The starting design is an antibody Fv that sits against the strands and neighbouring loops of an N-acetyltransferase from Flavobacteriaceae. All structures and outcomes here are predictions, untested by experiment.

Target sequence: MSLEIKKNDFLRQFETKIEDCLIKLEYSEQAKNIFLTRFEIHKSLPAEKYQDLFIKLVLDQLAEEEHKVVPTCPKVAAFFKKHRAEYKHLLPAGITL

Starting design: VH: EVQLVQSGAEVKKPGESLKISCKGSGYTFTDHWIGWVRQMPGKGLEWMGFIIPMISYANYAPSFQGQVTISADKSISTAYLQWSSLKASDTAMYYCARVGKYHRGIILDSWGQGTLVTVSS VL: DIQMTQSPSSLSASVGDRVTITCRASQSIRNELAWYQQKPGKAPKLLIYAASTLQSGVPSRFSGSGSGTDFTLTISSLQPEDFATYYCQQTFTYNTTFGQGTKVEIK

Residues are numbered sequentially along each chain. Heavy-chain CDR-H2 covers a hydrophobic patch formed by target Phe35, Val70, Pro92 and Ile95, while light-chain Tyr94 also leans on target Phe35. At a second patch, CDR-H3, CDR-L1 and CDR-L3 gather around target Arg12. Each mutant is built from and compared with the reference, the best design so far.

## Mutant 1

Heavy-chain Arg104→Asp comes with light-chain Arg30→Gln and Tyr94→Asp. Arg104 hydrogen-bonds to the target backbone at Leu11, Arg12 and Tyr27, Arg30 does so at Phe10, and Tyr94 rests on target Ser28 and Phe35. Modelling suggests a large loss of affinity. No reliable pose emerges, and this mutant alone cannot show which edit is responsible.

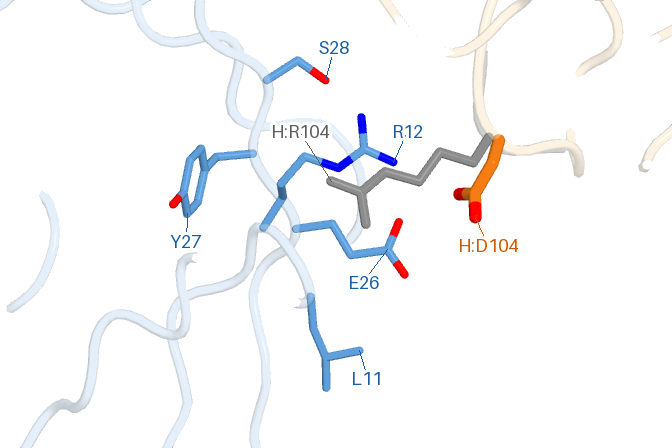
Heavy-chain Arg104→Asp laid onto the reference pose, with the old side chain gray, the new one orange, and target Leu11, Arg12, Glu26 and Tyr27 blue. Only one of the repeated predictions is pictured each time, with dashes for its possible hydrogen bonds; a bond that most other predictions lack is treated as absent in the text.

## Mutant 2

Heavy-chain Tyr57→Ile replaces a residue that covers the hydrophobic patch and hydrogen-bonds to target Asn33. Once it is introduced, predicted binding becomes far weaker. The antibody cannot be placed with confidence, suggesting that hydrophobicity alone does not substitute for a broad, flat ring.

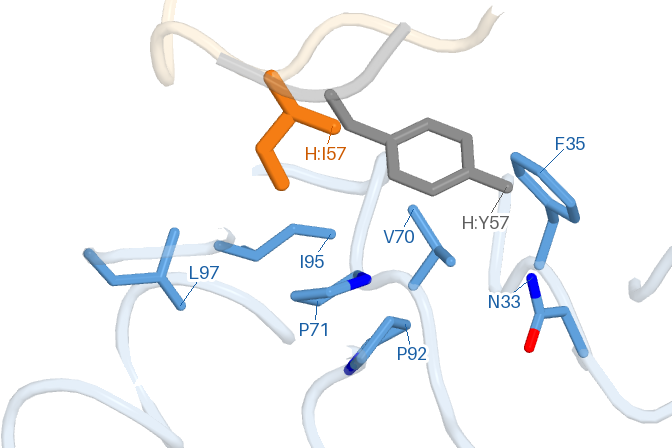
Heavy-chain Tyr57→Ile with target Asn33, Phe35, Val70, Pro92 and Ile95.

## Mutant 3

Heavy-chain Phe50→Ile and Ile52→Lys join light-chain Phe92→Pro. The old residues touch target Phe35, Thr72 and Arg12, respectively, the last also through a backbone hydrogen bond. The mutant ends up binding far worse in the model, without a dependable pose. Lost aromatic packing, a buried charge or a loop distorted by proline could each contribute.

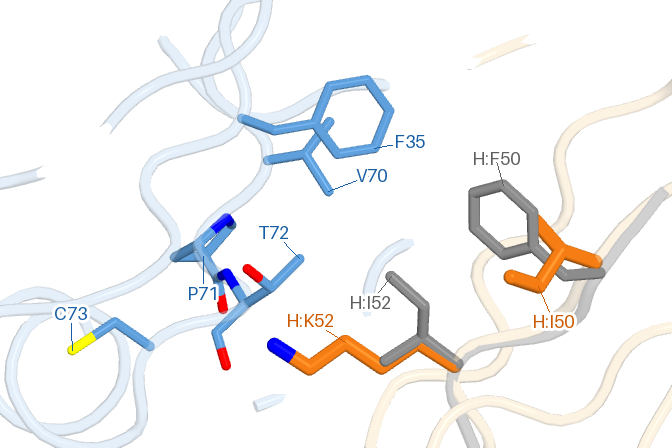
Heavy-chain Ile52→Lys and Phe50→Ile laid onto the reference pose, near target Phe35, Val70 and Thr72.

## Mutant 4

Light-chain Glu32→Tyr changes the salt-bridge partner of target Arg12. This mutant is expected to bind less tightly than the reference. Tyrosine only grazes that arginine, heavy-chain Arg104 loses its hydrogen bonds to target Leu11 and Arg12, and heavy-chain Ser56 loses its bond to target Thr96. The glutamate probably steadies a region crowded with positive charge.

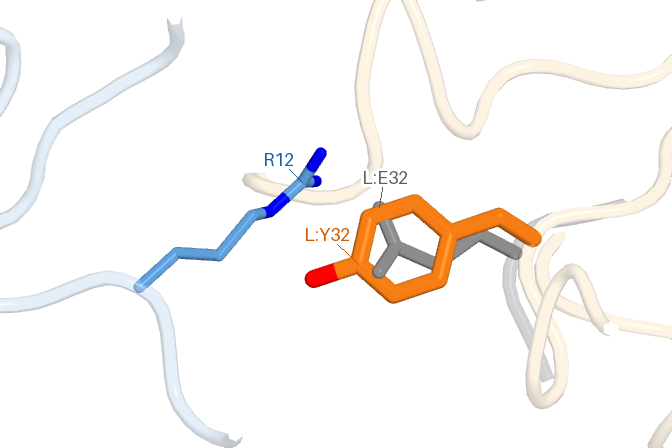
Light-chain Glu32→Tyr beside target Arg12.

## Mutant 5

Heavy-chain Ser56→Val removes a hydroxyl that hydrogen-bonds to target Thr96. Predicted target engagement is comparable to that of the reference, and the edit is not kept. Valine merely brushes target Gly94 and Thr96, so the serine's bond appears to contribute little.

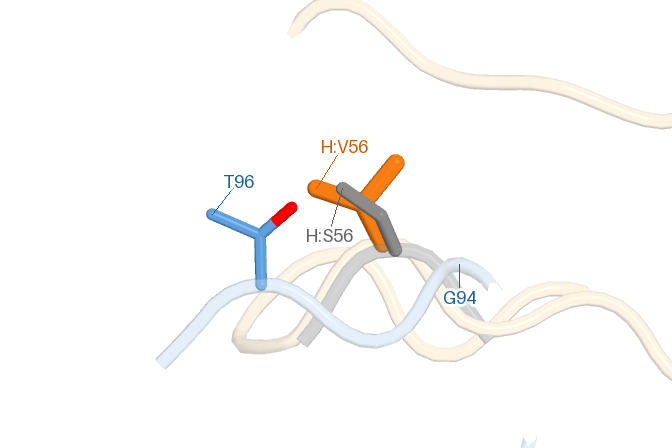
Heavy-chain Ser56→Val with target Gly94 and Thr96.

## Mutant 6

Heavy-chain Tyr57→Ser puts a small polar residue where tyrosine spans the hydrophobic patch and reaches target Asn33. Modelling suggests that affinity falls sharply. There is no trustworthy pose, but serine is presumably too short to fill the site, despite retaining a hydroxyl.

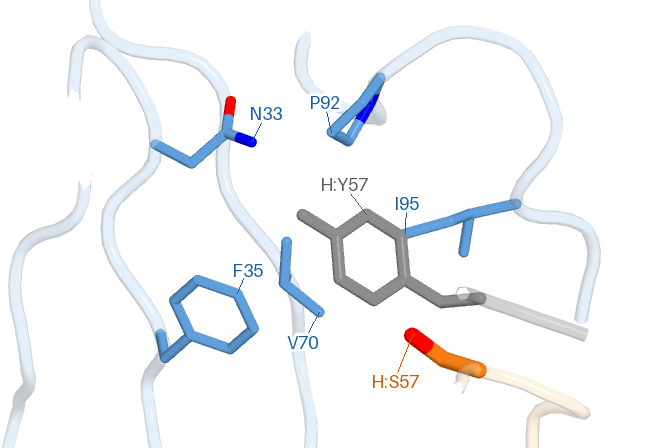
Heavy-chain Tyr57→Ser with target Asn33, Phe35, Val70, Pro92 and Ile95.

## Mutant 7

Light-chain Tyr94→Asp, now alone, replaces the ring lying against target Ser28 and Phe35. With this edit, the antibody becomes a much weaker predicted binder. Its pose is uncertain, perhaps because a carboxylate is costly to desolvate beside a phenyl ring. This edit could suffice to explain mutant 1, although that does not clear the other two.

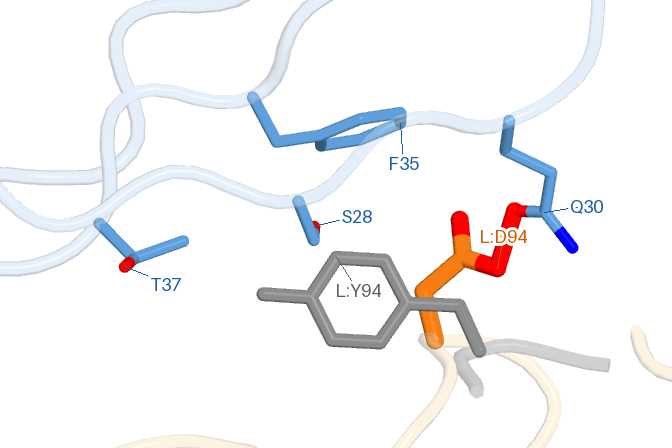
Light-chain Tyr94→Asp with target Ser28, Gln30, Phe35 and Thr37.

## Mutant 8

Light-chain Tyr94→Lys brings the opposite charge to the same contact with target Ser28 and Phe35. The mutant ends up with far poorer computed binding and no settled pose. Since both charges fare badly, the likely problem is exchanging a packing surface for a charged group of either sign.

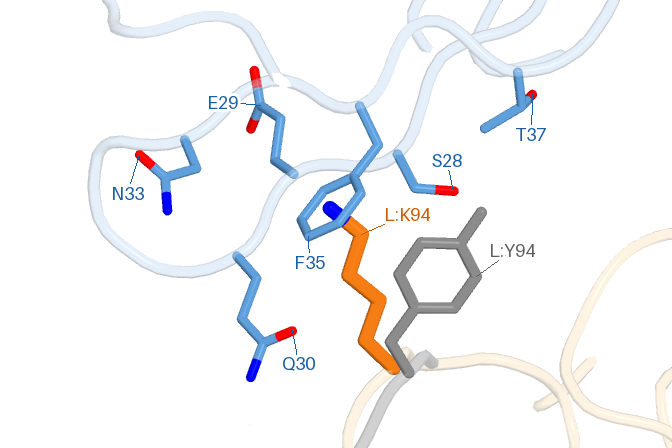
Light-chain Tyr94→Lys laid onto the reference pose, near target Ser28, Glu29, Gln30 and Phe35.

## Mutant 9

Light-chain Arg30→Gln changes a residue that hydrogen-bonds to the backbone of target Phe10 and lies near target Arg12. Taken alone, the edit is predicted to tighten binding, and this mutant becomes the reference. Glutamine keeps the bond and also nestles against target Phe10, although heavy-chain Ser56 loses its bond to target Thr96. Relief of repulsion between the arginines probably helps, a benefit hidden in mutant 1.

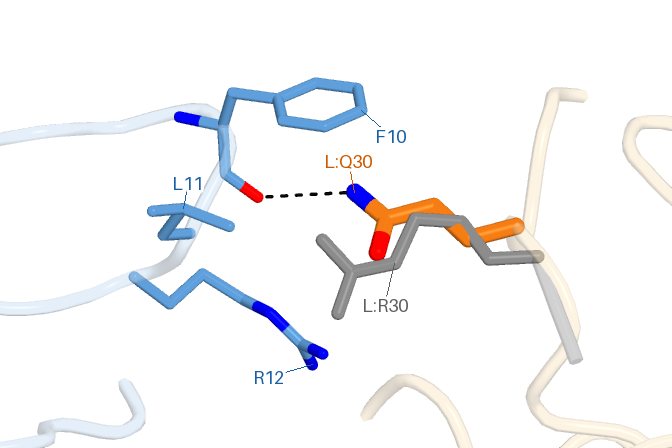
Light-chain Arg30→Gln with target Phe10, Leu11 and Arg12.

## Mutant 10

Heavy-chain Tyr57→Phe removes the hydroxyl bonded to target Asn33 from the ring on the hydrophobic patch. Modelled engagement improves, and the edit is carried forward. Phenylalanine still covers the patch, and the backbone of heavy-chain Tyr60 gains a hydrogen bond to target Gln30. Together with the isoleucine and serine results, this suggests that the ring is what matters.

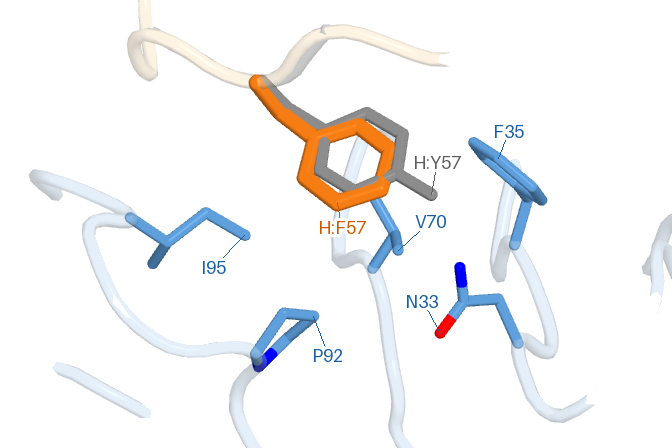
Heavy-chain Tyr57→Phe with target Asn33, Phe35, Val70, Pro92 and Ile95.

## Mutant 11

Light-chain Asn95→Asp alters a residue in marginal contact with target Gln30. Modelling suggests that affinity stays about the same, so the reference stands. Aspartate lies against that glutamine and hydrogen-bonds to it, but the cost of desolvating a charge may offset the gain.

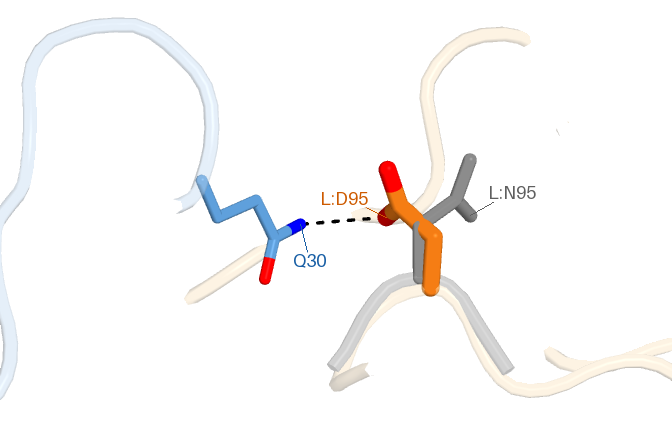
Light-chain Asn95→Asp beside target Gln30.

## Mutant 12

The heavy chain receives Met54→Thr, Asn59→Leu and Arg104→Trp. Met54 skims target Thr96, and Asn59 hydrogen-bonds to target Gln30. Arg104 holds the target backbone and, in this reference, forms a salt bridge with target Glu26. Once all three edits are made, predicted binding becomes far weaker.

Heavy-chain Thr54 remains peripheral and Leu59 meets target Gln30 and Phe35, but Trp104 finds no stable contact. The heavy-chain Tyr60 bond and the light-chain Gln30 packing also disappear. Losing the arginine's network is the likeliest cause, though it is not tested separately.

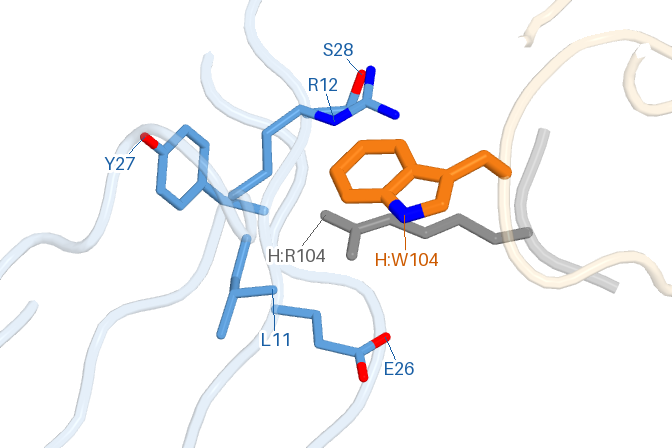
Heavy-chain Arg104→Trp with target Leu11, Arg12, Glu26 and Tyr27.

## Mutant 13

Heavy-chain Ser56→Asn and Asn59→Thr accompany light-chain Asn95→Asp. Ser56 now scarcely reaches target Gly94 and Thr96, while Asn59 hydrogen-bonds to target Gln30 and Asn95 lightly touches it. The mutant ends up binding better in the model, and all three edits enter the reference.

Heavy-chain Asn56 hydrogen-bonds to the backbone of target Gly94. Heavy-chain Thr59 and light-chain Asp95 both press against and hydrogen-bond to target Gln30, and Asp95 also bonds to the backbone of target Ala31. Nearby, heavy-chain Ile52 meets target Phe35, while light-chain Tyr94 gains packing with target Gln30 and a backbone-to-backbone bond with target Glu29. Because Asp95 alone makes little difference, the gain probably needs one or both heavy-chain edits, perhaps in cooperation with it.

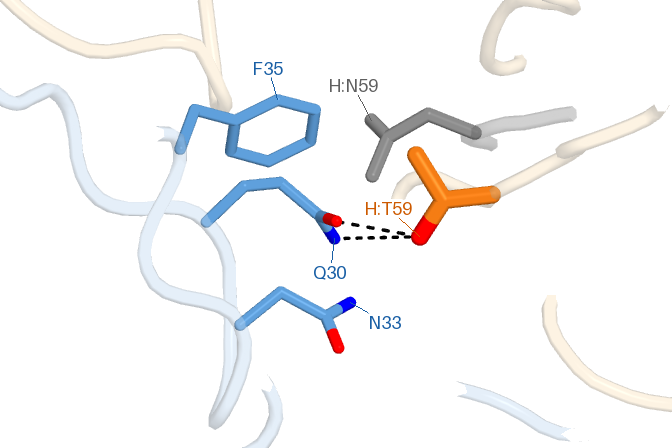
Heavy-chain Asn59→Thr with target Gln30, Asn33 and Phe35.

## Mutant 14

Heavy-chain Ile52→Val shortens a side chain resting on target Phe35. This mutant is expected to bind about as tightly as the reference and is not adopted. Valine contacts target Thr72 instead, and heavy-chain Ile55 loses its packing against target Thr96. Either branched hydrophobic residue seems to serve.

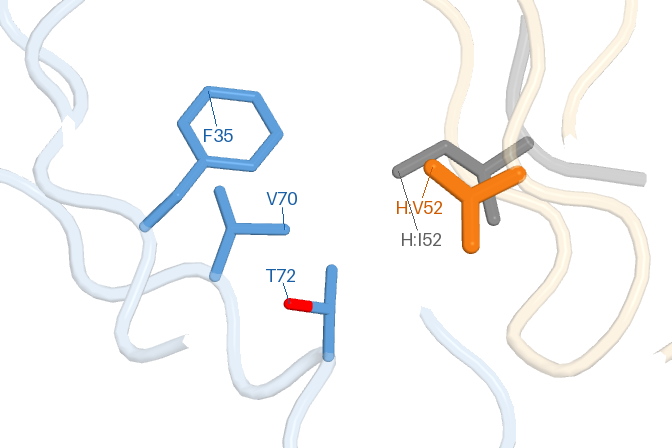
Heavy-chain Ile52→Val with target Phe35, Val70 and Thr72.

## Mutant 15

Heavy-chain Arg104→Lys is combined with light-chain Phe92→Tyr and Tyr94→Val. Arg104 engages target Leu11, Arg12 and Glu26, Phe92 holds target Arg12, and Tyr94 contacts target Ser28, Glu29, Gln30 and Phe35. Predicted engagement is reduced, leaving the reference unchanged.

Light-chain Tyr92 preserves the old contacts. Lysine keeps the bond to target Leu11 but loses the bond to Arg12 and the salt bridge, while valine retains only target Gln30 and Phe35. Heavy-chain Ile55 and Tyr60 and light-chain Asp95 also lose contacts. Lysine and valine are the likelier causes, but their effects cannot be separated.

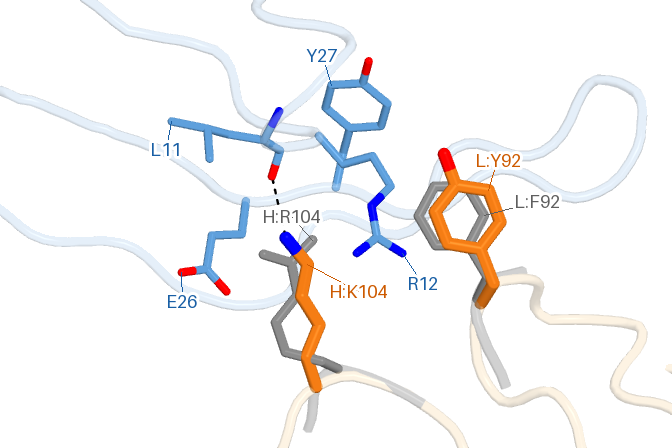
Heavy-chain Arg104→Lys and light-chain Phe92→Tyr with target Leu11, Arg12, Glu26 and Tyr27.

## Mutant 16

Heavy-chain His103→Gln replaces a residue that just reaches target Arg38. Modelling suggests essentially unchanged affinity, and the edit is set aside. Glutamine makes no lasting contact, while heavy-chain Ile55 trades packing against target Thr96 for a backbone hydrogen bond to it. The histidine appears to add little to the interface.

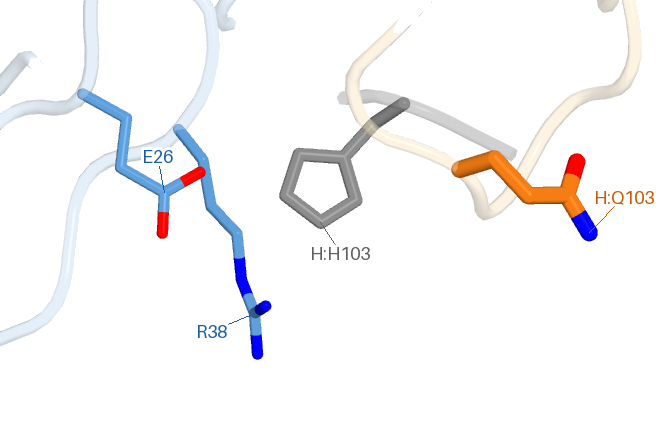
Heavy-chain His103→Gln with target Glu26 and Arg38.

## The resulting design

Mutant 13 is the best design overall and is predicted to bind far better than the start, with a confidently modelled interface. It carries heavy-chain Ser56→Asn, Tyr57→Phe and Asn59→Thr, and light-chain Arg30→Gln and Asn95→Asp.

Final design: VH: EVQLVQSGAEVKKPGESLKISCKGSGYTFTDHWIGWVRQMPGKGLEWMGFIIPMINFATYAPSFQGQVTISADKSISTAYLQWSSLKASDTAMYYCARVGKYHRGIILDSWGQGTLVTVSS VL: DIQMTQSPSSLSASVGDRVTITCRASQSIQNELAWYQQKPGKAPKLLIYAASTLQSGVPSRFSGSGSGTDFTLTISSLQPEDFATYYCQQTFTYDTTFGQGTKVEIK

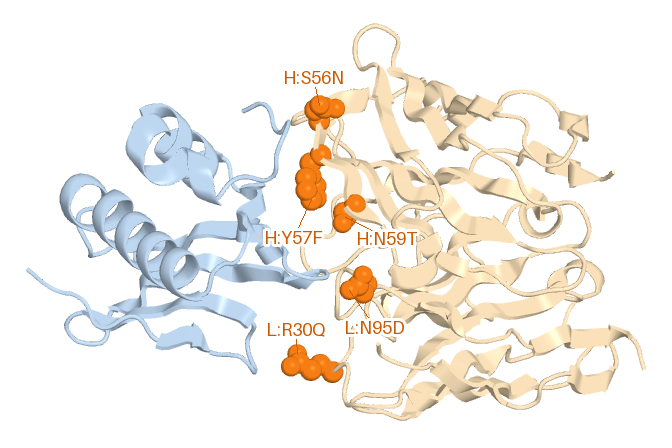
The final complex, with the target pale blue, the antibody pale orange and side chains that differ from the start as orange spheres.

The predictions favor aromatic rings around target Phe35: phenylalanine ahead of tyrosine at heavy-chain position 57, and tyrosine at light-chain 94, supported by isoleucine or valine at heavy-chain 52. Around target Arg12, they favor an acidic light-chain Glu32 and a neutral, hydrogen-bonding light-chain Gln30. Heavy-chain Arg104 also seems worth keeping for its backbone bonds and salt bridge, although it is only ever changed alongside other residues. Compact polar residues at heavy-chain 56 and 59 and light-chain 95 are favored as a set, engaging target Gly94, Gln30 and Ala31.

The same predictions argue against removing the ring at heavy-chain 57, placing a charge at light-chain 94, or giving up the salt bridge to target Arg12. An individual hydrogen bond, gained or lost, appears to matter less than covering the hydrophobic patch and balancing the charge around that arginine.